# Stepwise edits to a minibinder against a Mesorhizobium peptidase

The starting design was a 65-residue, three-helix minibinder that could not be placed reliably on its target, a peptidase (possibly a single domain) from an unclassified Mesorhizobium. All structures and binding outcomes here were computed rather than measured.

Target sequence: MPSAIQKNWEVFLAGVSAHEKVHGATIVDMARRIEAATVGLTVPDDPKCSKIRVEMTKRLSALSQAQRQASRDFDRVELGQGGNLQKLILALVNGG

Starting binder: MSQAEFAKELRKFIRFAISLIEDGGKSPTEVFEEAREFALENSNNDSEGFLFFFLELFYDIFSLS

Predicted complex (target, then binder):
């Protein structure tokens, strides 16, 4: 393969890796918020743990939805006009 | 299992997933696959409801990235 094509591919892979690291960081932040939210959490009259499962599902779902929205917003910016992923894709396709 | 044990197991599992990302540099797909295998090991301890809860939670967290 021509070296320009190989260089463009290497730049593309590095850019995608950096993008994924931002998603990884937001997932870690959500996970730490989940961890904190469960400290000391109890539900009265719950001998079979069915109620605490529902309560945790609600709390974790809210944190997960907030993280998903942040991730979707980030992807929209990165793939949109002037976004970093759009630039990487155009360089790969046009330089290839 | 008690409520405190349930919450403690969830936190332990969450910390395991964090370490795979931060220390291991693993992708969300790899974290999900390892978390799935870890959850299947837990199902052998009569924690079937716990297993289904983990699989749904981890699918929501890691399948969309």
């Amino acid at each position: 393969m021509p070296s320009a094509i190989q260089k463009n591919w290497e730049v593309f892979l590095a850019g995608v890796s950096a993008h994924e690291k931002v998603h990884g960081a937001t997932i870690v932040d959500m996970a730490r918020r989940i961890e904190a939210a469960t400290v000391g959490l109890t539900v009265p009259d719950d001998p079979k743990c069915s109620k605490i499962r529902v309560e945790m599902t609600k709390r974790l779902s809210a944190l997960s939805q907030a993280q998903r929205q942040a991730s979707r917003d980030f992807d929209r910016v990165e793939l949109g006009q002037g976004g970093n992923l759009q630039k990487l894709i155009l360089a790969l396709v046009n330089g290839g | 299992m008690s409520q405190a044990e349930f919450a403690k197991e969830l936190r332990k599992f969450i910390r395991f997933a964090i370490s795979l990302i931060e220390d291991g540099g693993k992708s969300p797909t790899e974290v999900f696959e390892e978390a799935r295998e870890f959850a299947l090991e837990n199902s052998n301890n009569d924690s079937e409801g716990f297993l289904f809860f983990f699989l749904e939670l981890f699918y929501d967290i890691f399948s969309l990235s």

Each step edited the baseline, meaning the best design up to that point.

## Step 1: R15Q/E22M/L57K

Binder R15 and E22 lay in helix 1 and L57 in helix 3, with no assignable contacts. Computed against the baseline, R15Q/E22M/L57K was negative for binding. The variant also lacked a reliable placement, so no contact explained the decline.

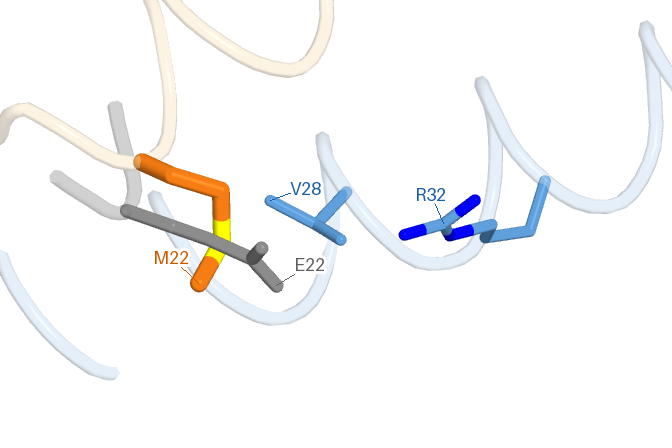
E22M near target V28 and R32, with the old side chain gray, the new one orange and target residues blue. In every panel, a dashed line is a polar contact in that particular model; the description keeps to bonds found in a majority of the models.

## Step 2: E22D/F53Y/L57N

These edits shortened an acid in helix 1 and added polarity to helix 3, all at positions without known partners. The variant lost predicted affinity. Its placement stayed uncertain, and it was discarded.

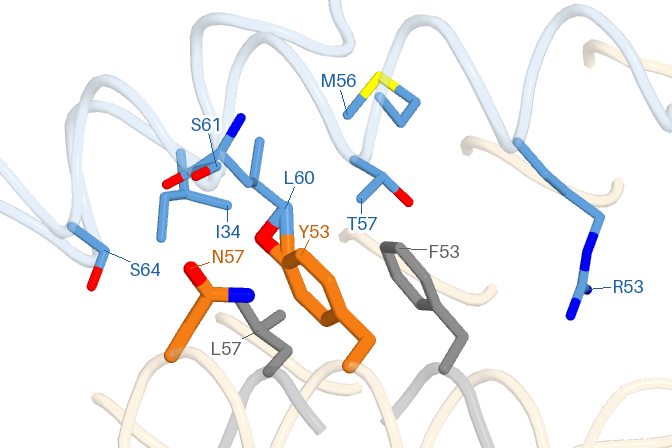
F53Y/L57N near target M56, T57, L60 and S64.

## Step 3: Q3Y/G49W/D60E

Aromatic rings replaced binder Q3 in helix 1 and G49 in helix 3, and D60 was lengthened; none had defined contacts. According to the prediction, the edits made the binder worse at holding the target. No dependable interface emerged to show why.

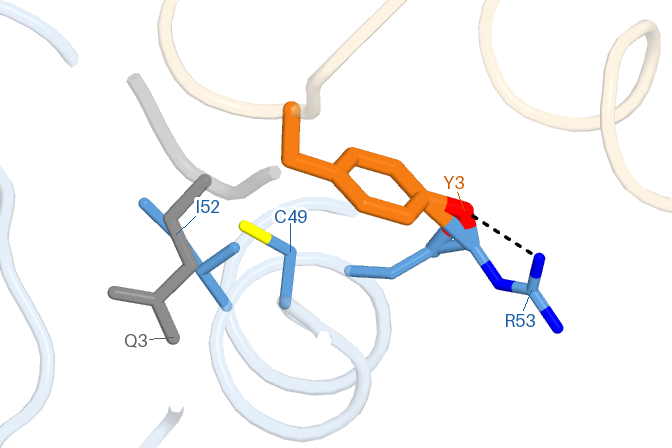
Q3Y near target C49, I52 and R53, with the old binder superposed on the new pose.

## Step 4: R11Q/R15N

Neutral amides replaced two helix 1 arginines whose partners were unknown. Once R11Q/R15N was introduced, the modelled interaction weakened. The binder remained unplaced, and the starting design stayed the baseline.

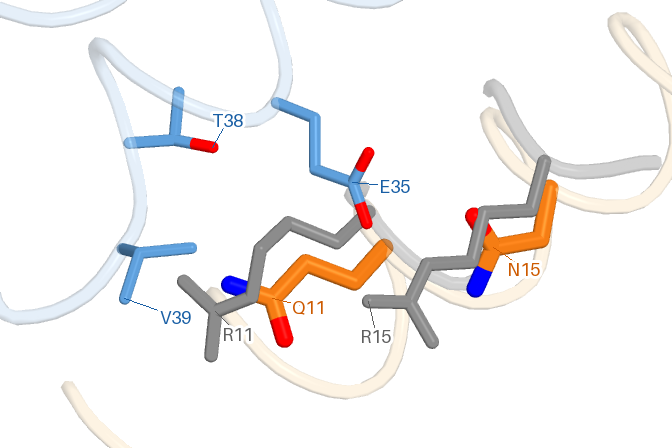
R11Q/R15N near target E35, T38 and V39.

## Step 5: D60Y

Binder D60, in helix 3, had no established contact. For D60Y, the model expected binding to rise, and the variant became the baseline. The binder now had a defined position, with Y60 lying against target S61 and hydrogen-bonding to it. Tyrosine's greater reach and broad ring probably helped seat the helix.

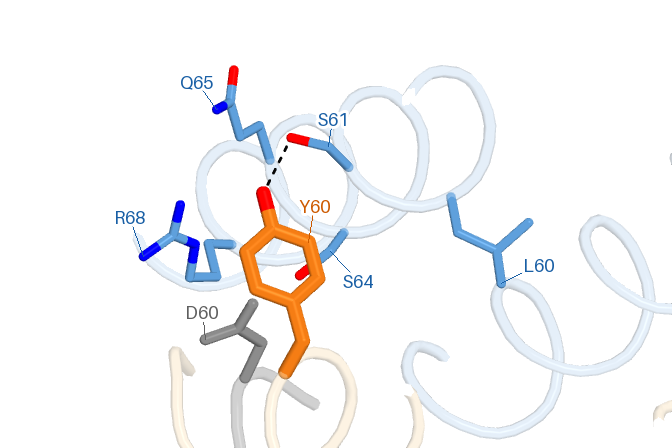
D60Y near target L60, S61, S64 and R68.

## Step 6: F6Y

Binder F6, in helix 1, rested against target C49 and M56. The F6Y variant was predicted to bind worse and was dropped. The binder's placement became uncertain again, perhaps because the added hydroxyl suited this sulfur-rich patch poorly in that particular pose.

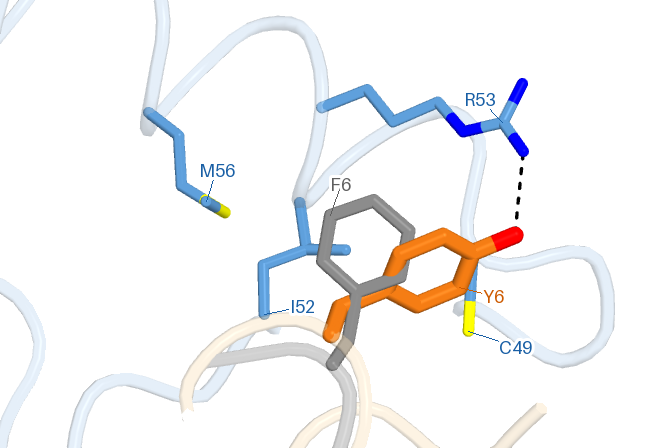
F6Y near target C49, I52, R53 and M56.

## Step 7: L57V

Binder L57, in helix 3, lay against target L60. Computed against the baseline, L57V was roughly flat for binding and was not kept. Valine still reached target L60, and binder I14 picked up target E35. These contacts may have offset the loss of binder Y60's hydrogen bond and of packing against target I27 and I34.

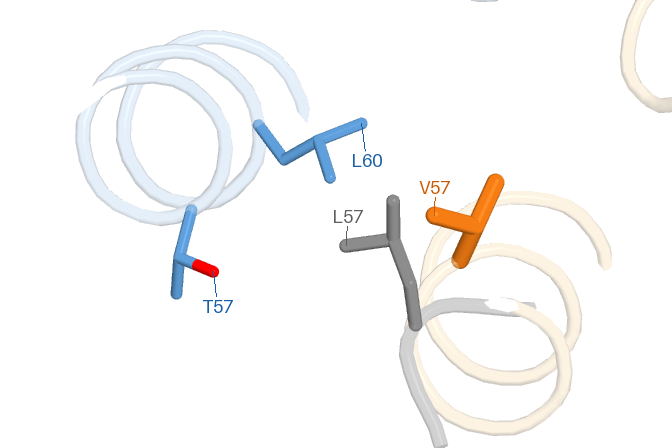
L57V near target T57 and L60.

## Step 8: Q3F/E22R/L64F

Binder Q3 touched target T42, V43 and I52 and hydrogen-bonded to target D46 and the V43 backbone. Binder E22 met target V28 and formed a salt bridge with R32, while binder L64 had no consistent partner. The variant lost a great deal of predicted affinity. It could no longer be placed reliably. Phenylalanine cannot make glutamine's hydrogen bonds, and arginine would repel target R32; either could have contributed.

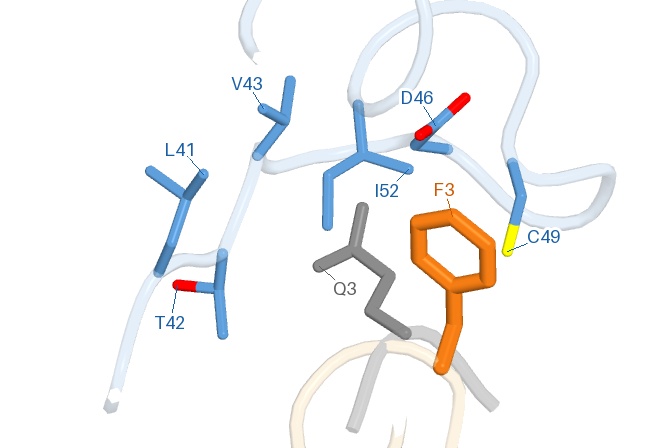
Q3F near target T42, V43, D46 and I52, with the variant superposed on the earlier pose.

## Step 9: F6L/L10F/R11Y

In binder helix 1, F6 contacted target C49 and M56, and L10 also met M56. Binder R11 lay along target E35 and V39 and hydrogen-bonded to T38, including its backbone. According to the prediction, the edits made the binder far worse at holding the target. The defined pose disappeared, plausibly through a poorer fit around target M56, loss of the arginine's hydrogen bonds, or both.

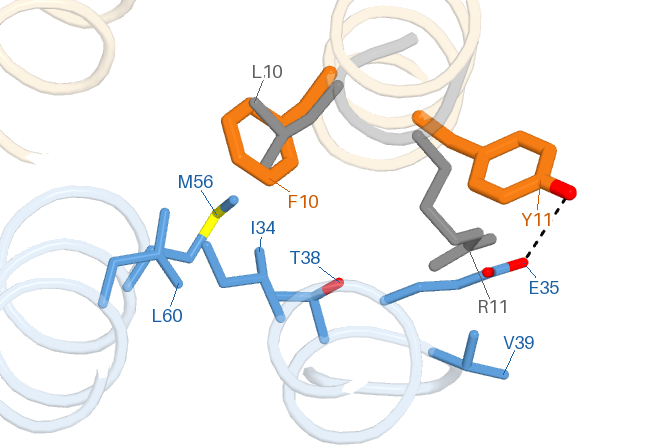
L10F/R11Y near target E35, T38, V39 and M56.

## Step 10: A7L/I61S

Binder A7, in helix 1, only grazed target T38 and M56, while I61, in helix 3, sat against target M30 and I34. Once A7L/I61S was introduced, the modelled interaction strengthened, giving a new baseline.

The binder settled differently. Its L7 reached target T38, L41, I52 and M56, and its S61 hydrogen-bonded to target S64. Binder L64 gained target E20, while Y60 left target S61. Leucine probably filled a hydrophobic hollow that alanine had left open, although neither edit was tested alone.

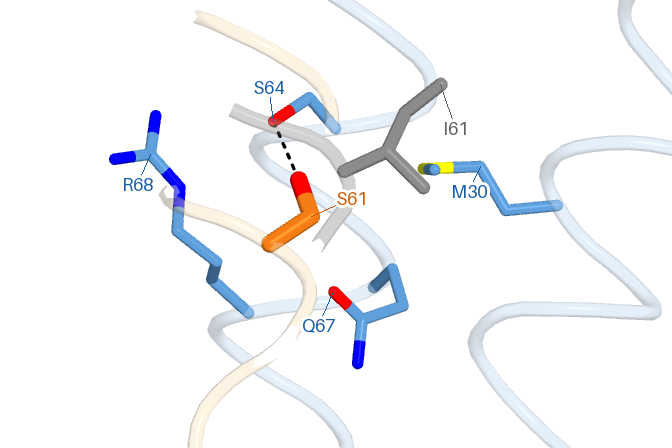
I61S near target M30, S64 and Q67, with the old binder superposed on the new pose.

## Step 11: F58V/F62M

Binder F58 and F62, in helix 3, both leaned on target I27. For F58V/F62M, the model expected binding to fall, so the baseline stood. Neither replacement kept a lasting contact, suggesting that removing both rings left I27 poorly covered.

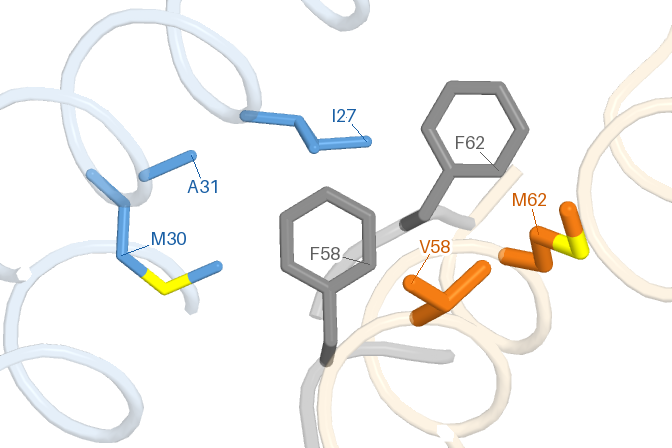
F58V/F62M near target I27, M30 and A31.

## Step 12: L64D

Binder L64, near the end of helix 3, touched target E20. L64D brought no real predicted gain or loss and was not adopted. The aspartate formed a salt bridge with target R68. Such peripheral ion pairs often add little, because both charges are already well solvated.

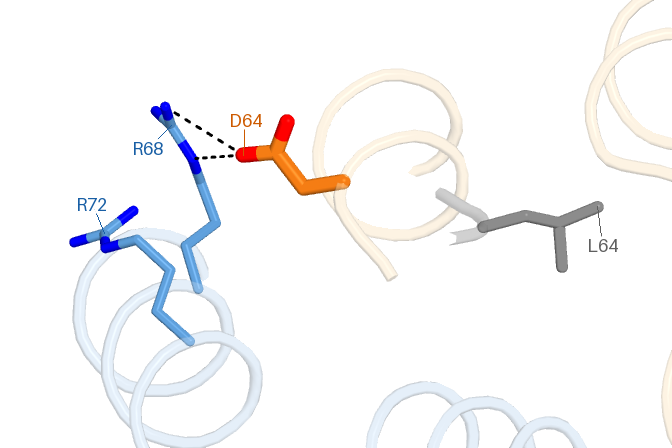
L64D near target R68 and R72, with the old binder superposed on the new pose.

## Step 13: L7A/S47D/S61L

Binder L7 nestled among target T38, L41, I52 and M56, binder S47 brushed target R53, and binder S61 hydrogen-bonded to target S64. Computed against the baseline, L7A/S47D/S61L was negative for binding.

The binder moved, with A7 making only faint contact and D47 staying marginal. Binder L61 met target M30, I34 and L60, but this apparently did not compensate for the emptied hollow and lost hydrogen bond. The result was consistent with step 10.

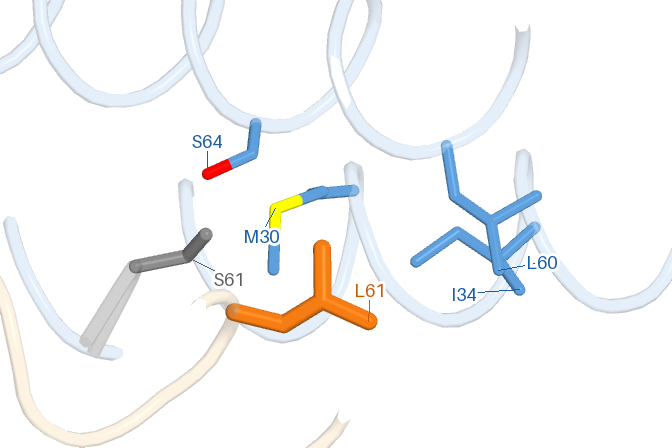
S61L near target M30, I34, L60 and S64, with the old binder superposed on the new pose.

## Step 14: I21S/F50I/S65N

Binder I21, in helix 1, covered target V28, and F50, in helix 3, lay on target M56 and T57; the terminal S65 had no regular partner. The variant lost predicted affinity and was set aside. Binder S21 scarcely reached V28, and neither I50 nor N65 held a contact. Reduced hydrophobic coverage was the likely cause.

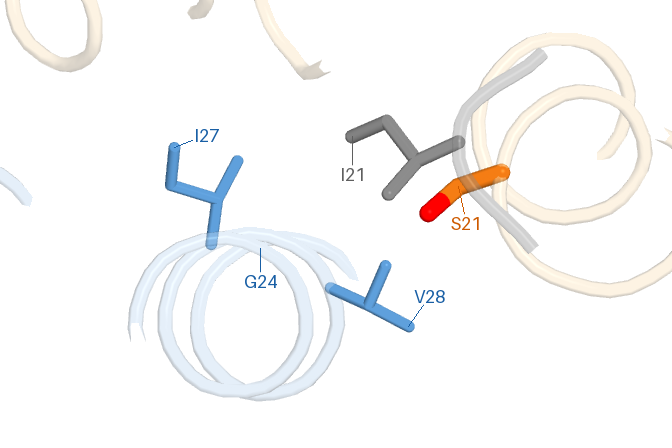
I21S near target G24, I27 and V28.

## Step 15: F6Y/L57V/F58L

In this baseline, binder F6 contacted target I52 and R53, binder L57 met target L60, and binder F58 met target I27. According to the prediction, the edits made the binder far better at holding the target, and all were carried forward.

Binder Y6 kept the same partners, V57 now touched target M30, L60 and S64, and L58 only skimmed I27. Binder F50 gained target I34 and L60, and F53 gained target S61. The smaller side chains may have let helix 3 sit closer. F6Y and L57V had not helped alone in the earlier pose, so the gain may have depended on the new pose, on F58L or on the combination.

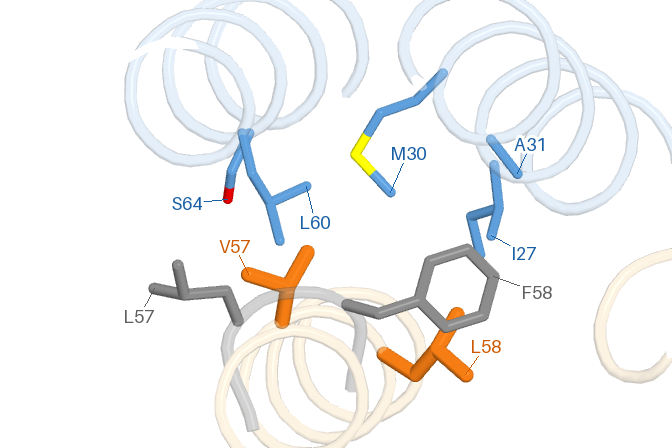
L57V/F58L near target I27, M30, L60 and S64.

## Step 16: I14L/F38K/Y60D

Binder I14, in helix 1, fitted against target A31, I34 and E35. Binder F38, in helix 2, had no persistent target contact, and Y60 just brushed target R68. Once I14L/F38K/Y60D was introduced, the modelled interaction weakened sharply, and the variant was rejected.

Binder L14 kept the same partners, K38 stayed unengaged and D60 formed a salt bridge with target R68. Binder R11 lost its hydrogen bond to the target T38 backbone. The contacts did not explain so large a decline. Undoing D60Y may have mattered, or lysine may have unsettled the binder's fold.

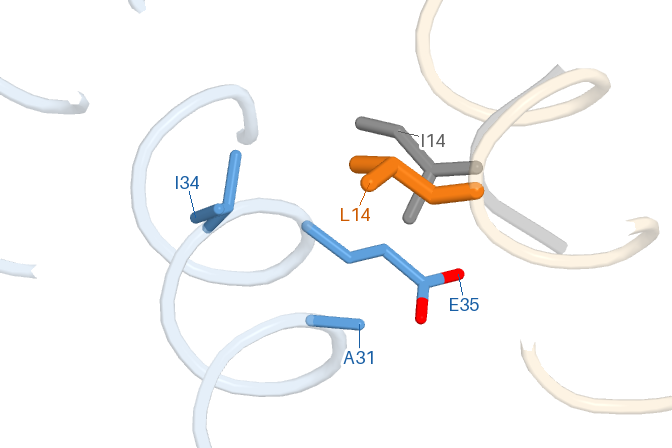
I14L near target A31, I34 and E35.

## Step 17: M1V/V57N/S65H

Binder M1 grazed target C49, binder V57 sat among target M30, L60 and S64, and binder S65 touched target H23. For M1V/V57N/S65H, the model expected binding to fall.

Binder V1 remained marginal, N57 hydrogen-bonded to target S64 and R68, and H65 to target E20. However, position 57 left target M30 and L60, and binder D46 lost its salt bridge with target R53. The new polar bonds probably could not repay these losses.

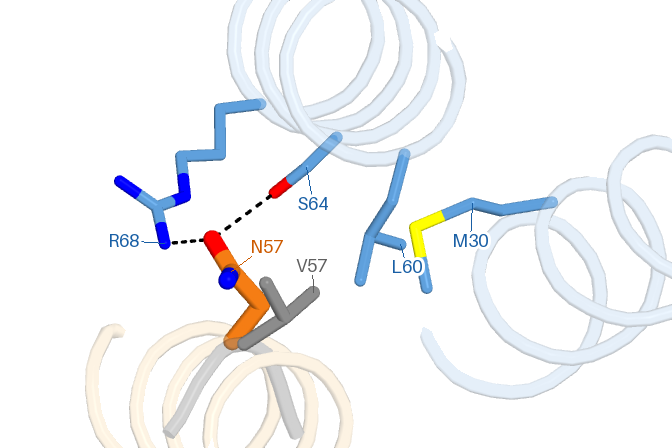
V57N near target M30, L60, S64 and R68.

## The resulting design

The best design came from step 15 and carried F6Y/A7L/L57V/F58L/D60Y/I61S. It had a confidently modelled interface and was predicted to bind far better than the start.

Final binder: MSQAEYLKELRKFIRFAISLIEDGGKSPTEVFEEAREFALENSNNDSEGFLFFFLEVLYYSFSLS

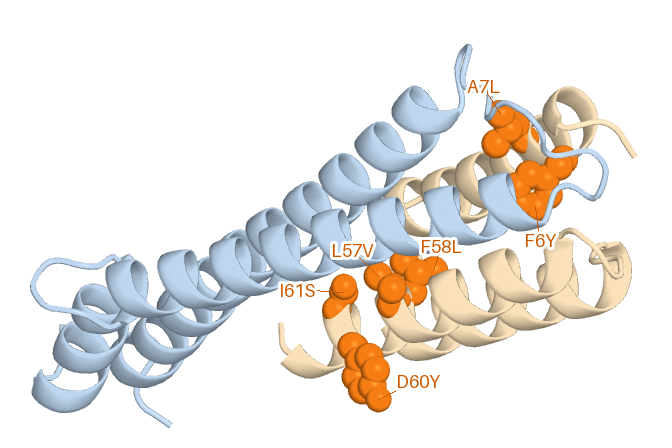
The final complex, with the target pale blue, the binder pale orange and side chains that differ from the start as orange spheres.

## What the predictions favor

The predictions favored two binder helices covering a largely hydrophobic, helical target face. On helix 1, they favored leucine at 7 in the hollow formed by target T38, L41, I52 and M56, flanked by a ring at 6 and leucine at 10. Isoleucines at 14, 18 and 21 covered the target from V28 to E35. On helix 3, they favored phenylalanines at 50, 53 and 54 around target L60, a compact nonpolar residue at 57 and a ring at 62 against target I27.

Polar contacts bordered this core. Binder Q3 hydrogen-bonded to target V43 and D46, binder R11 to target T38, and binder S61 to target Q67. Binder R15, E22 and D46 formed salt bridges with target E35, R32 and R53, respectively. Tyrosine at 60 was the only edit predicted to help on its own, although its final contact was slight.

The predictions argued against shrinking binder residues 7, 21 or 50, removing both rings at 58 and 62, making 57 polar, or replacing Q3, R11 or E22, though this evidence came from combined edits. New polar bonds to target R68 never accompanied a predicted gain.